User: The target is a cullin neddylation domain-containing protein from Digenea, possibly just one domain of it: MPLTPENQVQSITVKESEPERQETRARADENRRYVIEATIVRVMKARKTLGHGQLVVEVIEQLKSRFVPTPVMIKQRIESLIEREFLARMEDDRRVYRYLA

The starting binder is a nanobody, numbered sequentially along its chain: DVQLVESGGGLVQPGGSLRLSCAASGRPLSKFLTGWFRQAPGKAREFVVAIYPNDATYDAVSLEGRFTISRDNAKNTVYLQINSLRPEDTAVYYCASVGVNDLSEDDERGLFDYWGQGTLVTVSS

Structure prediction before any mutation:
Amino acid sequence: MPLTPENQVQSITVKESEPERQETRARADENRRYVIEATIVRVMKARKTLGHGQLVVEVIEQLKSRFVPTPVMIKQRIESLIEREFLARMEDDRRVYRYLA
Amino acid sequence: DVQLVESGGGLVQPGGSLRLSCAASGRPLSKFLTGWFRQAPGKAREFVVAIYPNDATYDAVSLEGRFTISRDNAKNTVYLQINSLRPEDTAVYYCASVGVNDLSEDDERGLFDYWGQGTLVTVSS
């Protein structure tokens, strides 16, 4: 039972795009997550320290012409960035984030 | 503090439309995240739609865009337009808000600090 943890790069053995709506939605969702994360990082690099509510508002302001993330979507991306050590919570106020260089 | 008063509920026929109002007093809703929830008999309260201070909106995917939120800052009032009404839309509708600086990491129900008393919408069949 050797289940090797490999990075499954989606191999394209067929050059043409799969037209299924489910795969298209999954790629769109992945792109949205990437865009939210990039926006959070850009805001946090400029601000260095910022509270949760203020971060949400700045992210919405920068993204509103493309799509409107929910507060939950933004929270999930913040948690991912904390887990990957791009951000940390402040010890004295866990609603405040600091950027990790 | 903010006080919210909903109005505009009533009895409507399937396929009809209705506009609910949420009048706020105390502080301007232009500084708040404001949204609508509903609670059908015997069901948990569920999220419908919300509007950010910058007028961006988001809604529950399951409602298929039949519910539109808007805000009139001059009247300090938020509206819910409900189209193509179905008997399943029968519920008490609640307006809710939270100041931008007080946004938390909670789920949609836990985000909102201020709630109205609700207005009943009945869709007859």

Where does it sit?

Advisor: On a mostly helical face of the target. The binder's CDR2 lies against the target's Ile60, Glu61 and the loop from Val68 to Pro71, while CDR3 reaches the target's His52, Gly53, Val56, Val57, Pro71, Lys75 and Arg89. All structures here, and all verdicts on whether binding rises, falls or holds, are computed rather than measured.

User: I'll call the best design so far the baseline, and each step mutates it. Going by predicted binding, would I regret ordering Phe32→Gln?

Advisor: No, predicted binding improves, and this becomes the baseline. Neither side chain at this CDR1 position keeps steady contact with the target, so the contacts don't explain the gain.

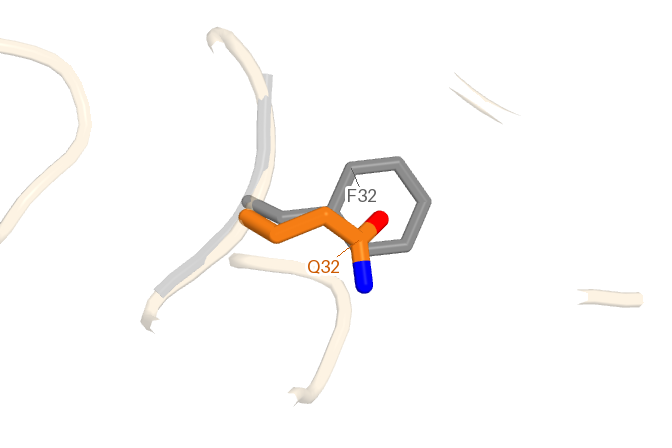
Phe32→Gln, with the old side chain gray and the new one orange; target residues, blue in these close-ups, are too distant to appear here. Throughout, dashed lines are the polar contacts of just the one model drawn; the text goes by what most predictions agree on, which may be fewer bonds.

User: Does Tyr52→His give the target a stronger predicted partner than the baseline?

Advisor: No, a far weaker one, with no reliably modelled pose. The binder's Tyr52, in CDR2, rests against the target's Ile60, Val68 and Pro71 and hydrogen-bonds to the backbone of Pro69. Histidine is smaller and more polar, and probably can't both cover that greasy patch and reach the backbone.

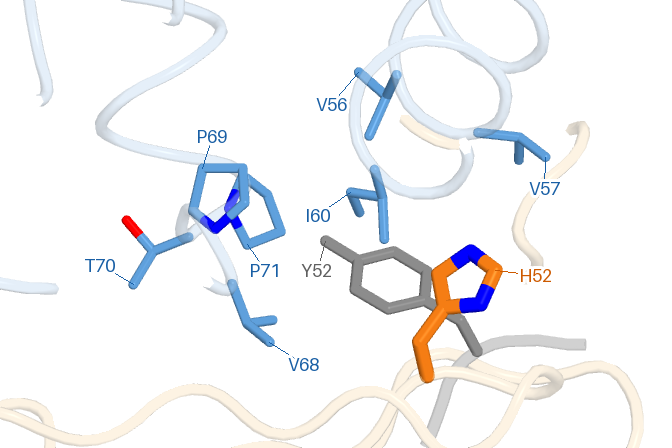
Tyr52→His beside the target's Ile60, Val68, Pro69 and Pro71.

User: Hypothetically, would Tyr52→Leu make modelled binding better or worse?

Advisor: Far worse, and again the pose is uncertain. Leucine suits nonpolar surroundings but lacks tyrosine's flat ring and hydroxyl, which suggests that hydrophobicity alone is not enough here.

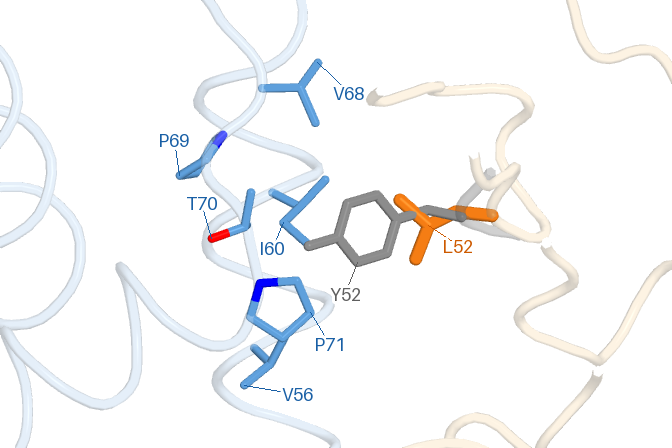
Tyr52→Leu among the target's Ile60, Val68, Pro69 and Pro71.

User: Is Glu105→Thr an order I'd regret?

Advisor: Not really; predicted binding is about the same, so the baseline stays. In CDR3, Glu105 lies against the target's His52 and Lys75, makes a backbone hydrogen bond with Lys75 and forms a salt bridge with Arg89, but it also sits near the like-charged Glu79. Threonine keeps only the His52 contact, and the pose shifts. Relief from that repulsion may offset the lost attractions.

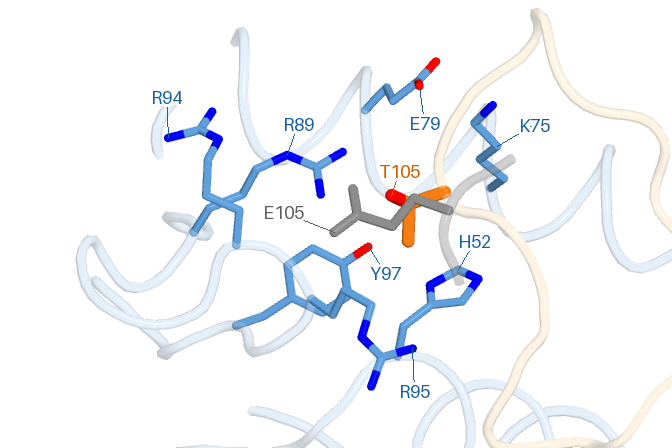
Glu105→Thr near the target's His52, Lys75, Glu79 and Arg89.

User: Would the target have a stronger predicted partner with Val100→Asn?

Advisor: No, a weaker one. Val100, in CDR3, presses against the target's Val57, whereas asparagine finds no lasting contact. The pose shifts: the binder's Asp102 gains a salt bridge with the target's Arg95 and its Leu103 a backbone hydrogen bond with the target's His52, but its Glu105 lets go of Lys75. A nonpolar contact seems to help hold this loop in place.

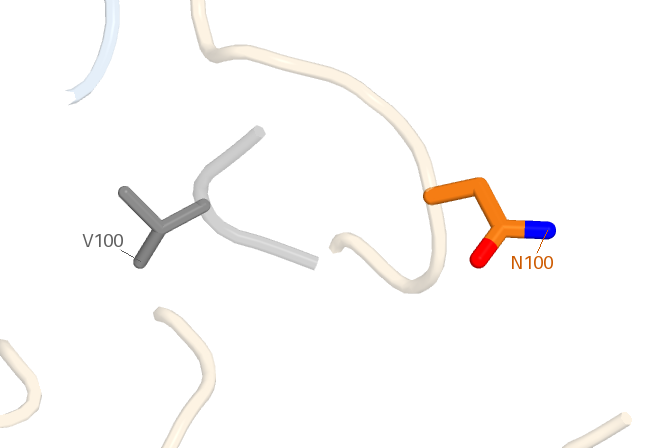
Val100→Asn, with the old binder laid onto the new pose and no target residue close enough to draw.

User: Suppose it's Asn54→Ser/Leu111→Lys. Better or worse?

Advisor: Far worse, by prediction. In CDR2, Asn54 hydrogen-bonds to the target's Glu61, while the shorter serine only grazes Ile60, Glu61 and Lys64. In CDR3, Leu111 leans on the target's Pro71, a nonpolar contact that the charged lysine doesn't keep. Either loss could be responsible.

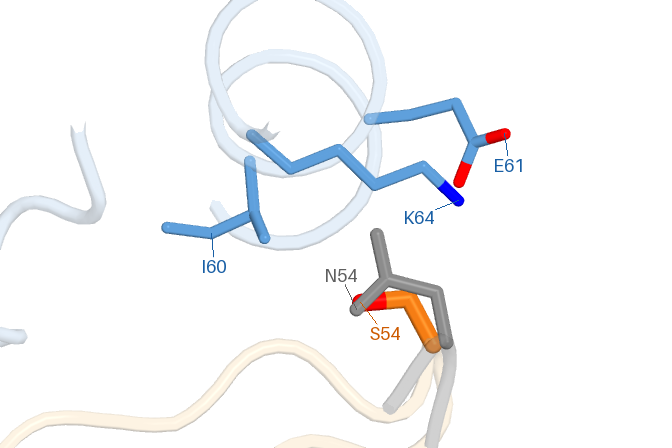
Asn54→Ser facing the target's Ile60, Glu61 and Lys64.

User: Would I be sorry to have ordered Arg109→Glu?

Advisor: No, predicted binding improves, and the mutation joins Gln32 in the baseline. Neither residue at this CDR3 position touches the target steadily, so no contact accounts for it. A more negative loop might suit the target's nearby Lys75, Arg89 and Arg95, but that is conjecture.

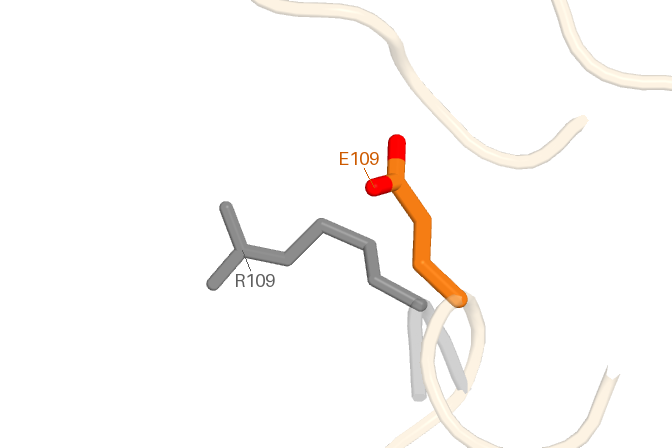
Arg109→Glu, with no target residue near enough to show.

User: Does Gly99→Pro/Ser104→Gly make a stronger predicted partner than that?

Advisor: Yes, a stronger one, and both CDR3 mutations are carried forward. Position 99 has no steady target contact before or after, though proline may stiffen the loop. Ser104 only brushes the target's His52, while glycine makes a backbone hydrogen bond with it, perhaps because having no side chain lets it come closer. This step can't divide the credit.

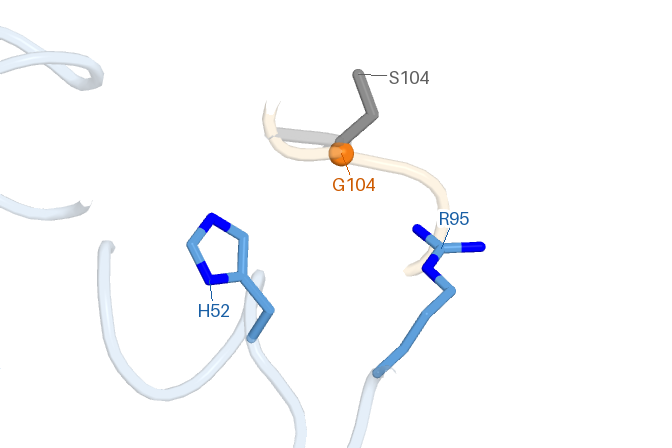
Ser104→Gly next to the target's His52 and Arg95.

User: Would Tyr58→Thr/Leu111→Ala help or hurt?

Advisor: It hurts predicted binding badly, leaving no dependable pose. Tyr58, in CDR2, lies across the target's Thr70 and Pro71, and the binder's Leu111 meets that same proline. Shrinking both probably uncovers it, though their shares can't be separated.

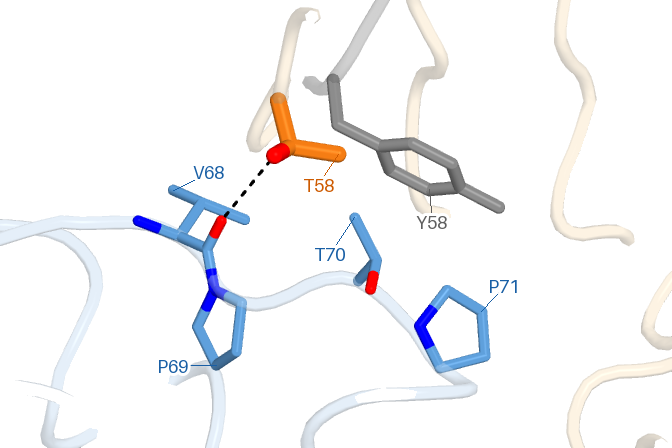
Tyr58→Thr by the target's Val68, Pro69, Thr70 and Pro71.

User: And Tyr58→Lys alone, would I regret that?

Advisor: Probably; predicted binding gets far worse, and no pose can be trusted. So replacing this tyrosine is enough by itself to do the damage. Aromatic rings stack well against proline, and a flexible, charged lysine likely offers the target's Pro71 no comparable surface.

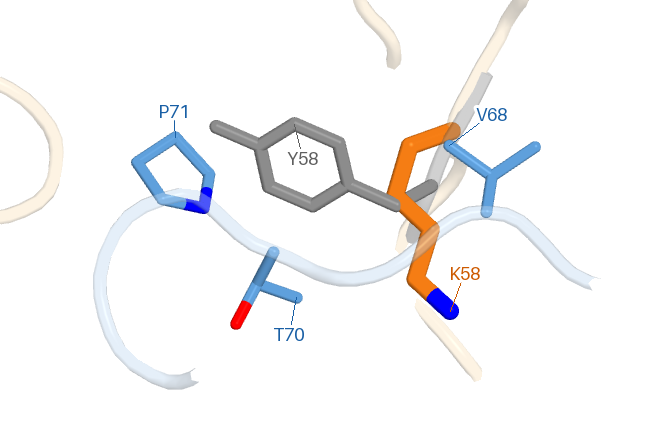
Tyr58→Lys beside the target's Val68, Thr70 and Pro71.

User: Is Tyr58→Leu/Leu103→Tyr expected to be a stronger partner than the baseline?

Advisor: No, a far weaker one, without a credible pose. Leucine keeps position 58 nonpolar but gives up the ring. In CDR3, Leu103 fits against the target's Gly53 and Val56, where tyrosine may be too bulky. With Tyr58 also gone, though, that remains untested.

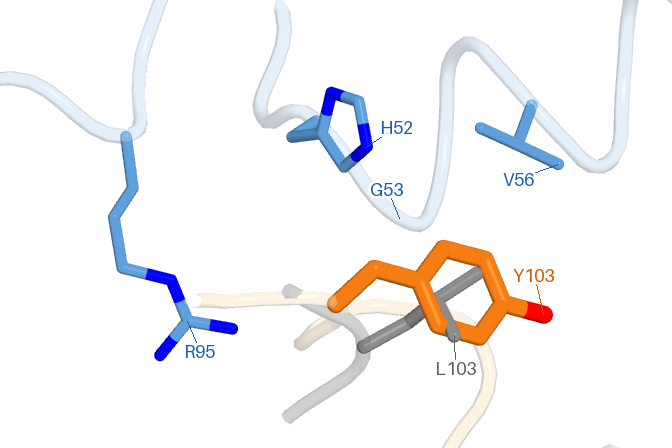
Leu103→Tyr, with the variant laid onto the earlier design's pose, near the target's His52, Gly53, Val56 and Arg95.

User: In principle, is Tyr58→Ser/Glu105→Tyr better or worse?

Advisor: Far worse in the predictions, and its placement is unresolved. Serine is too small to cover the target's Thr70 and Pro71 as tyrosine does, and tyrosine at 105 can't form the salt bridge with the target's Arg89. Since threonine is tolerated at 105, losing Tyr58 is the likelier cause, although the added bulk could contribute.

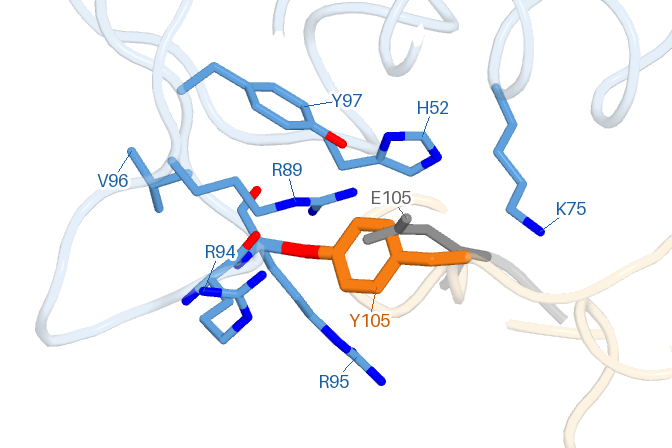
Glu105→Tyr among the target's His52, Lys75, Arg89 and Tyr97.

User: Would ordering Leu33→Met be a cause for regret?

Advisor: Not really; predicted binding is essentially unchanged, and the mutation isn't kept. In CDR1, Leu33 just skims the target's Pro71, while the longer methionine settles against it. The binder's Asn54 also gains a backbone hydrogen bond with the target's Lys64. These additions bring no clear benefit, perhaps because the proline is already well covered.

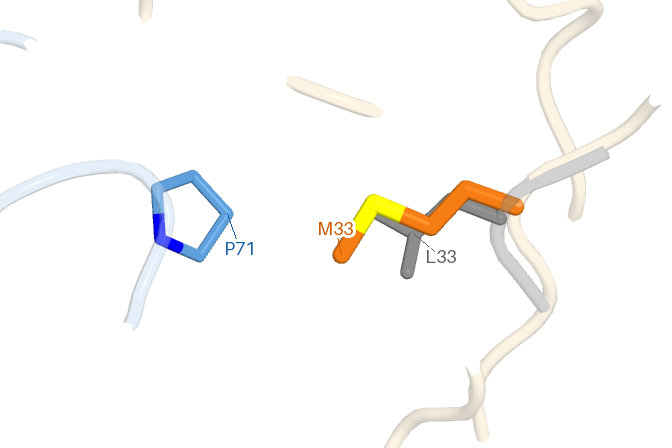
Leu33→Met next to the target's Pro71.

User: Does Tyr52→Asn offer the target a stronger predicted partner?

Advisor: No, a much weaker one, with no convincing pose. Asparagine can hydrogen-bond, but it is probably too short to reach the target's Pro69 backbone as tyrosine does, and too polar for Ile60 and Val68.

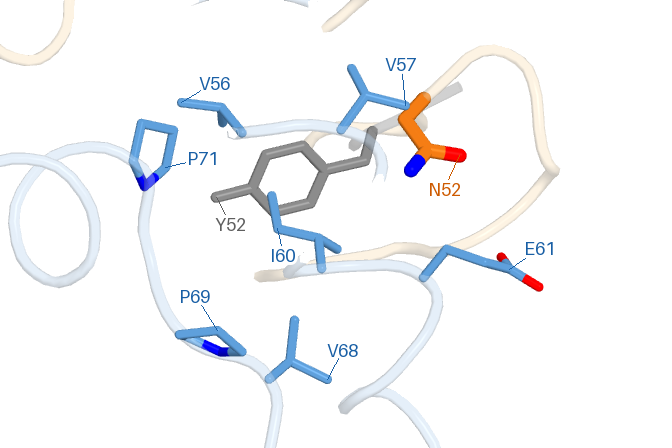
Tyr52→Asn near the target's Ile60, Val68, Pro69 and Pro71.

User: What if it's Tyr52→Lys, better or worse?

Advisor: Far worse, as modelled, and the pose is again in doubt. Lysine has the length, but would bring a charge into the target's nonpolar patch. Together with histidine, leucine and asparagine, it suggests that this spot needs tyrosine's combination of a broad ring and a hydrogen-bonding tip.

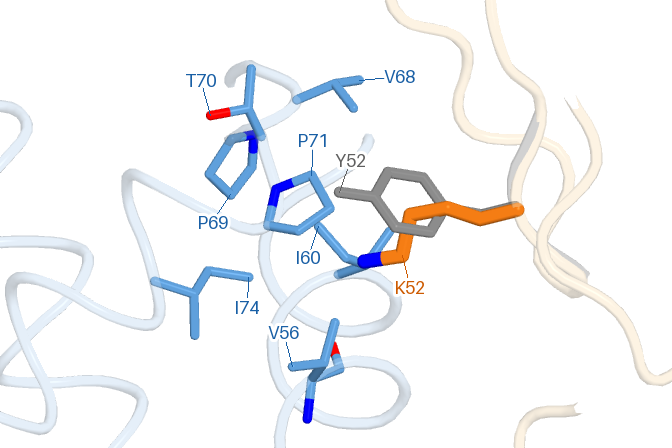
Tyr52→Lys, with the variant laid onto the earlier design's pose, by the target's Ile60, Val68, Pro69 and Pro71.

User: Is Gly104→Asp something I'd regret ordering?

Advisor: Probably; predicted binding gets worse. Aspartate trades glycine's backbone hydrogen bond with the target's His52 for packing against His52 and Lys75 and salt bridges with Lys75 and Arg89. The pose shifts, and the binder's Asp106 also pairs with Lys75 while nearing the like-charged Glu79. Meanwhile the binder's Leu103 leaves the target's Gly53, and its Glu105 loses the His52 contact and the hydrogen bond with Lys75. The new charge pairs apparently don't repay the disturbed fit.

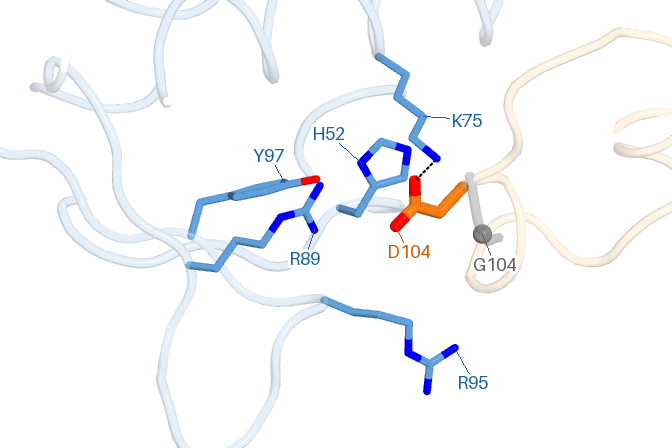
Gly104→Asp among the target's His52, Lys75 and Arg89.

User: With Ala56→Leu, is the predicted partner stronger than the baseline?

Advisor: No, weaker. Ala56, in CDR2, sits against the target's Val68. Leucine keeps that contact and reaches Lys64 too, but over in CDR3 the binder's Leu103 loses touch with the target's Gly53. The extra bulk may nudge the binder out of its close fit.

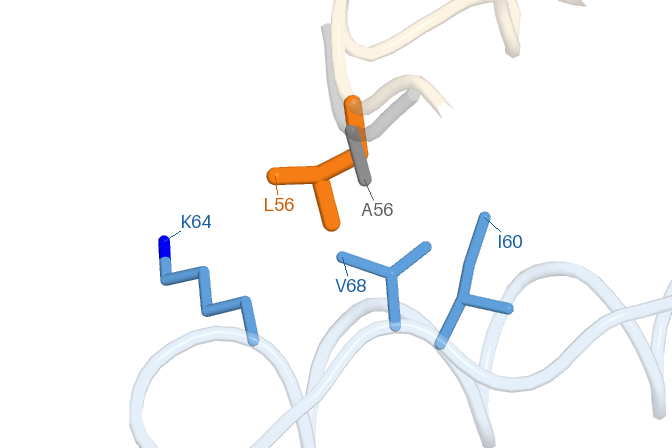
Ala56→Leu beside the target's Ile60, Lys64 and Val68.

User: Hypothetically, does Gly104→Gln leave the binder better or worse off?

Advisor: Worse off in predicted binding. Glutamine lies against the target's His52 and Lys75, and the backbone hydrogen bond moves from His52 to Lys75. Other contacts appear, including a salt bridge from the binder's Asp102 to the target's Arg95. However, the binder's Val100 comes off the target's Val57, and its Leu103 off Gly53 and Val56. As with aspartate, a side chain here seems to cost the loop nonpolar packing.

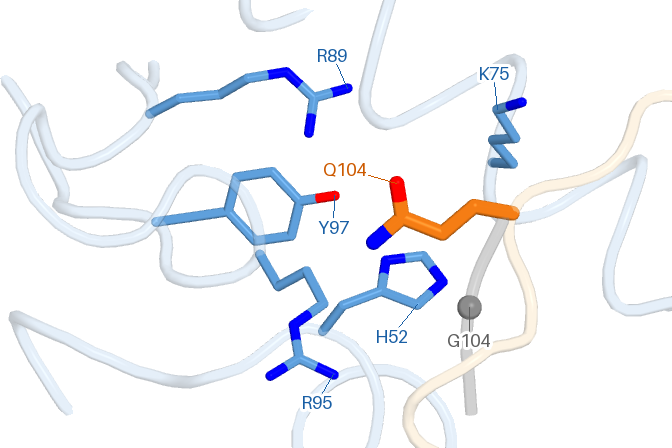
Gly104→Gln near the target's His52, Lys75 and Arg89.

User: Would I regret an order for Pro99→Gly/Asp107→Ser?

Advisor: Probably; predicted binding gets far worse. Position 99 still makes no steady contact. Asp107, also in CDR3, grazes the target's Val72 and Lys75, and serine grazes only Val72. The loop gains polar contacts with the target's His52, Lys75 and Arg95, but the binder's Val100 loses the target's Gly53 and Val57, and its Leu103 loses Gly53. A floppier loop or the missing negative charge could be the cause; the two aren't separated.

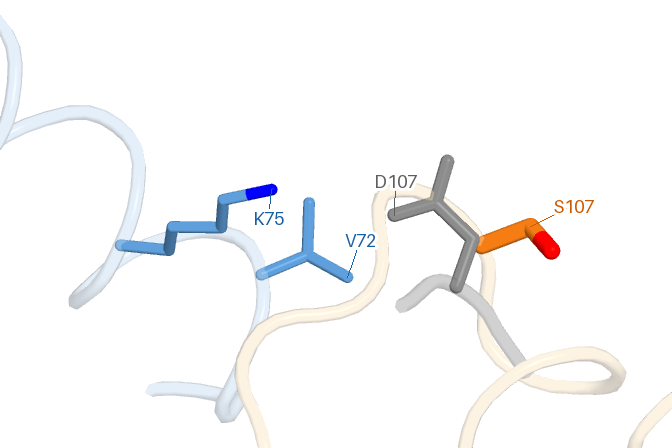
Asp107→Ser beside the target's Val72 and Lys75.

User: Which design comes out best overall?

Advisor: The one carrying Phe32→Gln/Gly99→Pro/Ser104→Gly/Arg109→Glu. Its predicted binding is far better than the starting design's, and its interface is modelled with confidence. It keeps the original contacts and adds the backbone hydrogen bond from Gly104 to the target's His52, packing of Val100 against the target's Gly53, and a hydrogen bond from Asn101 to the target's Gln54.

Its sequence is: DVQLVESGGGLVQPGGSLRLSCAASGRPLSKQLTGWFRQAPGKAREFVVAIYPNDATYDAVSLEGRFTISRDNAKNTVYLQINSLRPEDTAVYYCASVPVNDLGEDDEEGLFDYWGQGTLVTVSS

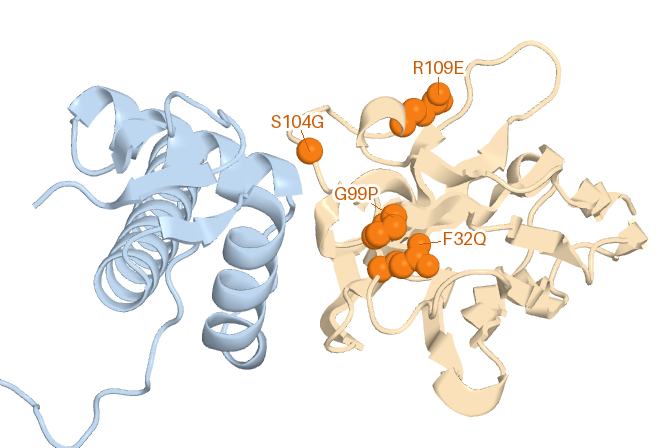
The whole final complex, with the target pale blue, the binder pale orange and the side chains that differ from the start as orange spheres.

User: So what does this target want from a binder?

Advisor: Above all, the predictions favor tyrosines at binder positions 52 and 58, covering the target's Ile60 and its loop from Val68 to Pro71, with Tyr52 hydrogen-bonding to the Pro69 backbone. Every variant that replaces either one loses a dependable pose. Between them, the binder's small Ala56 does better than leucine.

In CDR3, they favor nonpolar Val100 and Leu103 against the target's Gly53, Val56 and Val57, with glycine at 104. The binder's Asn54, bonding to the target's Glu61, and its Leu111, on the target's Pro71, look worth keeping, though like Leu103 and Pro99 they are never mutated alone. Gln32 and Glu109 help without steady contact, and there is some latitude at positions 33 and 105.

The predictions argue against giving up either tyrosine, adding bulk at 56 or 104, making position 100 polar, or gaining salt bridges at the expense of CDR3's nonpolar packing.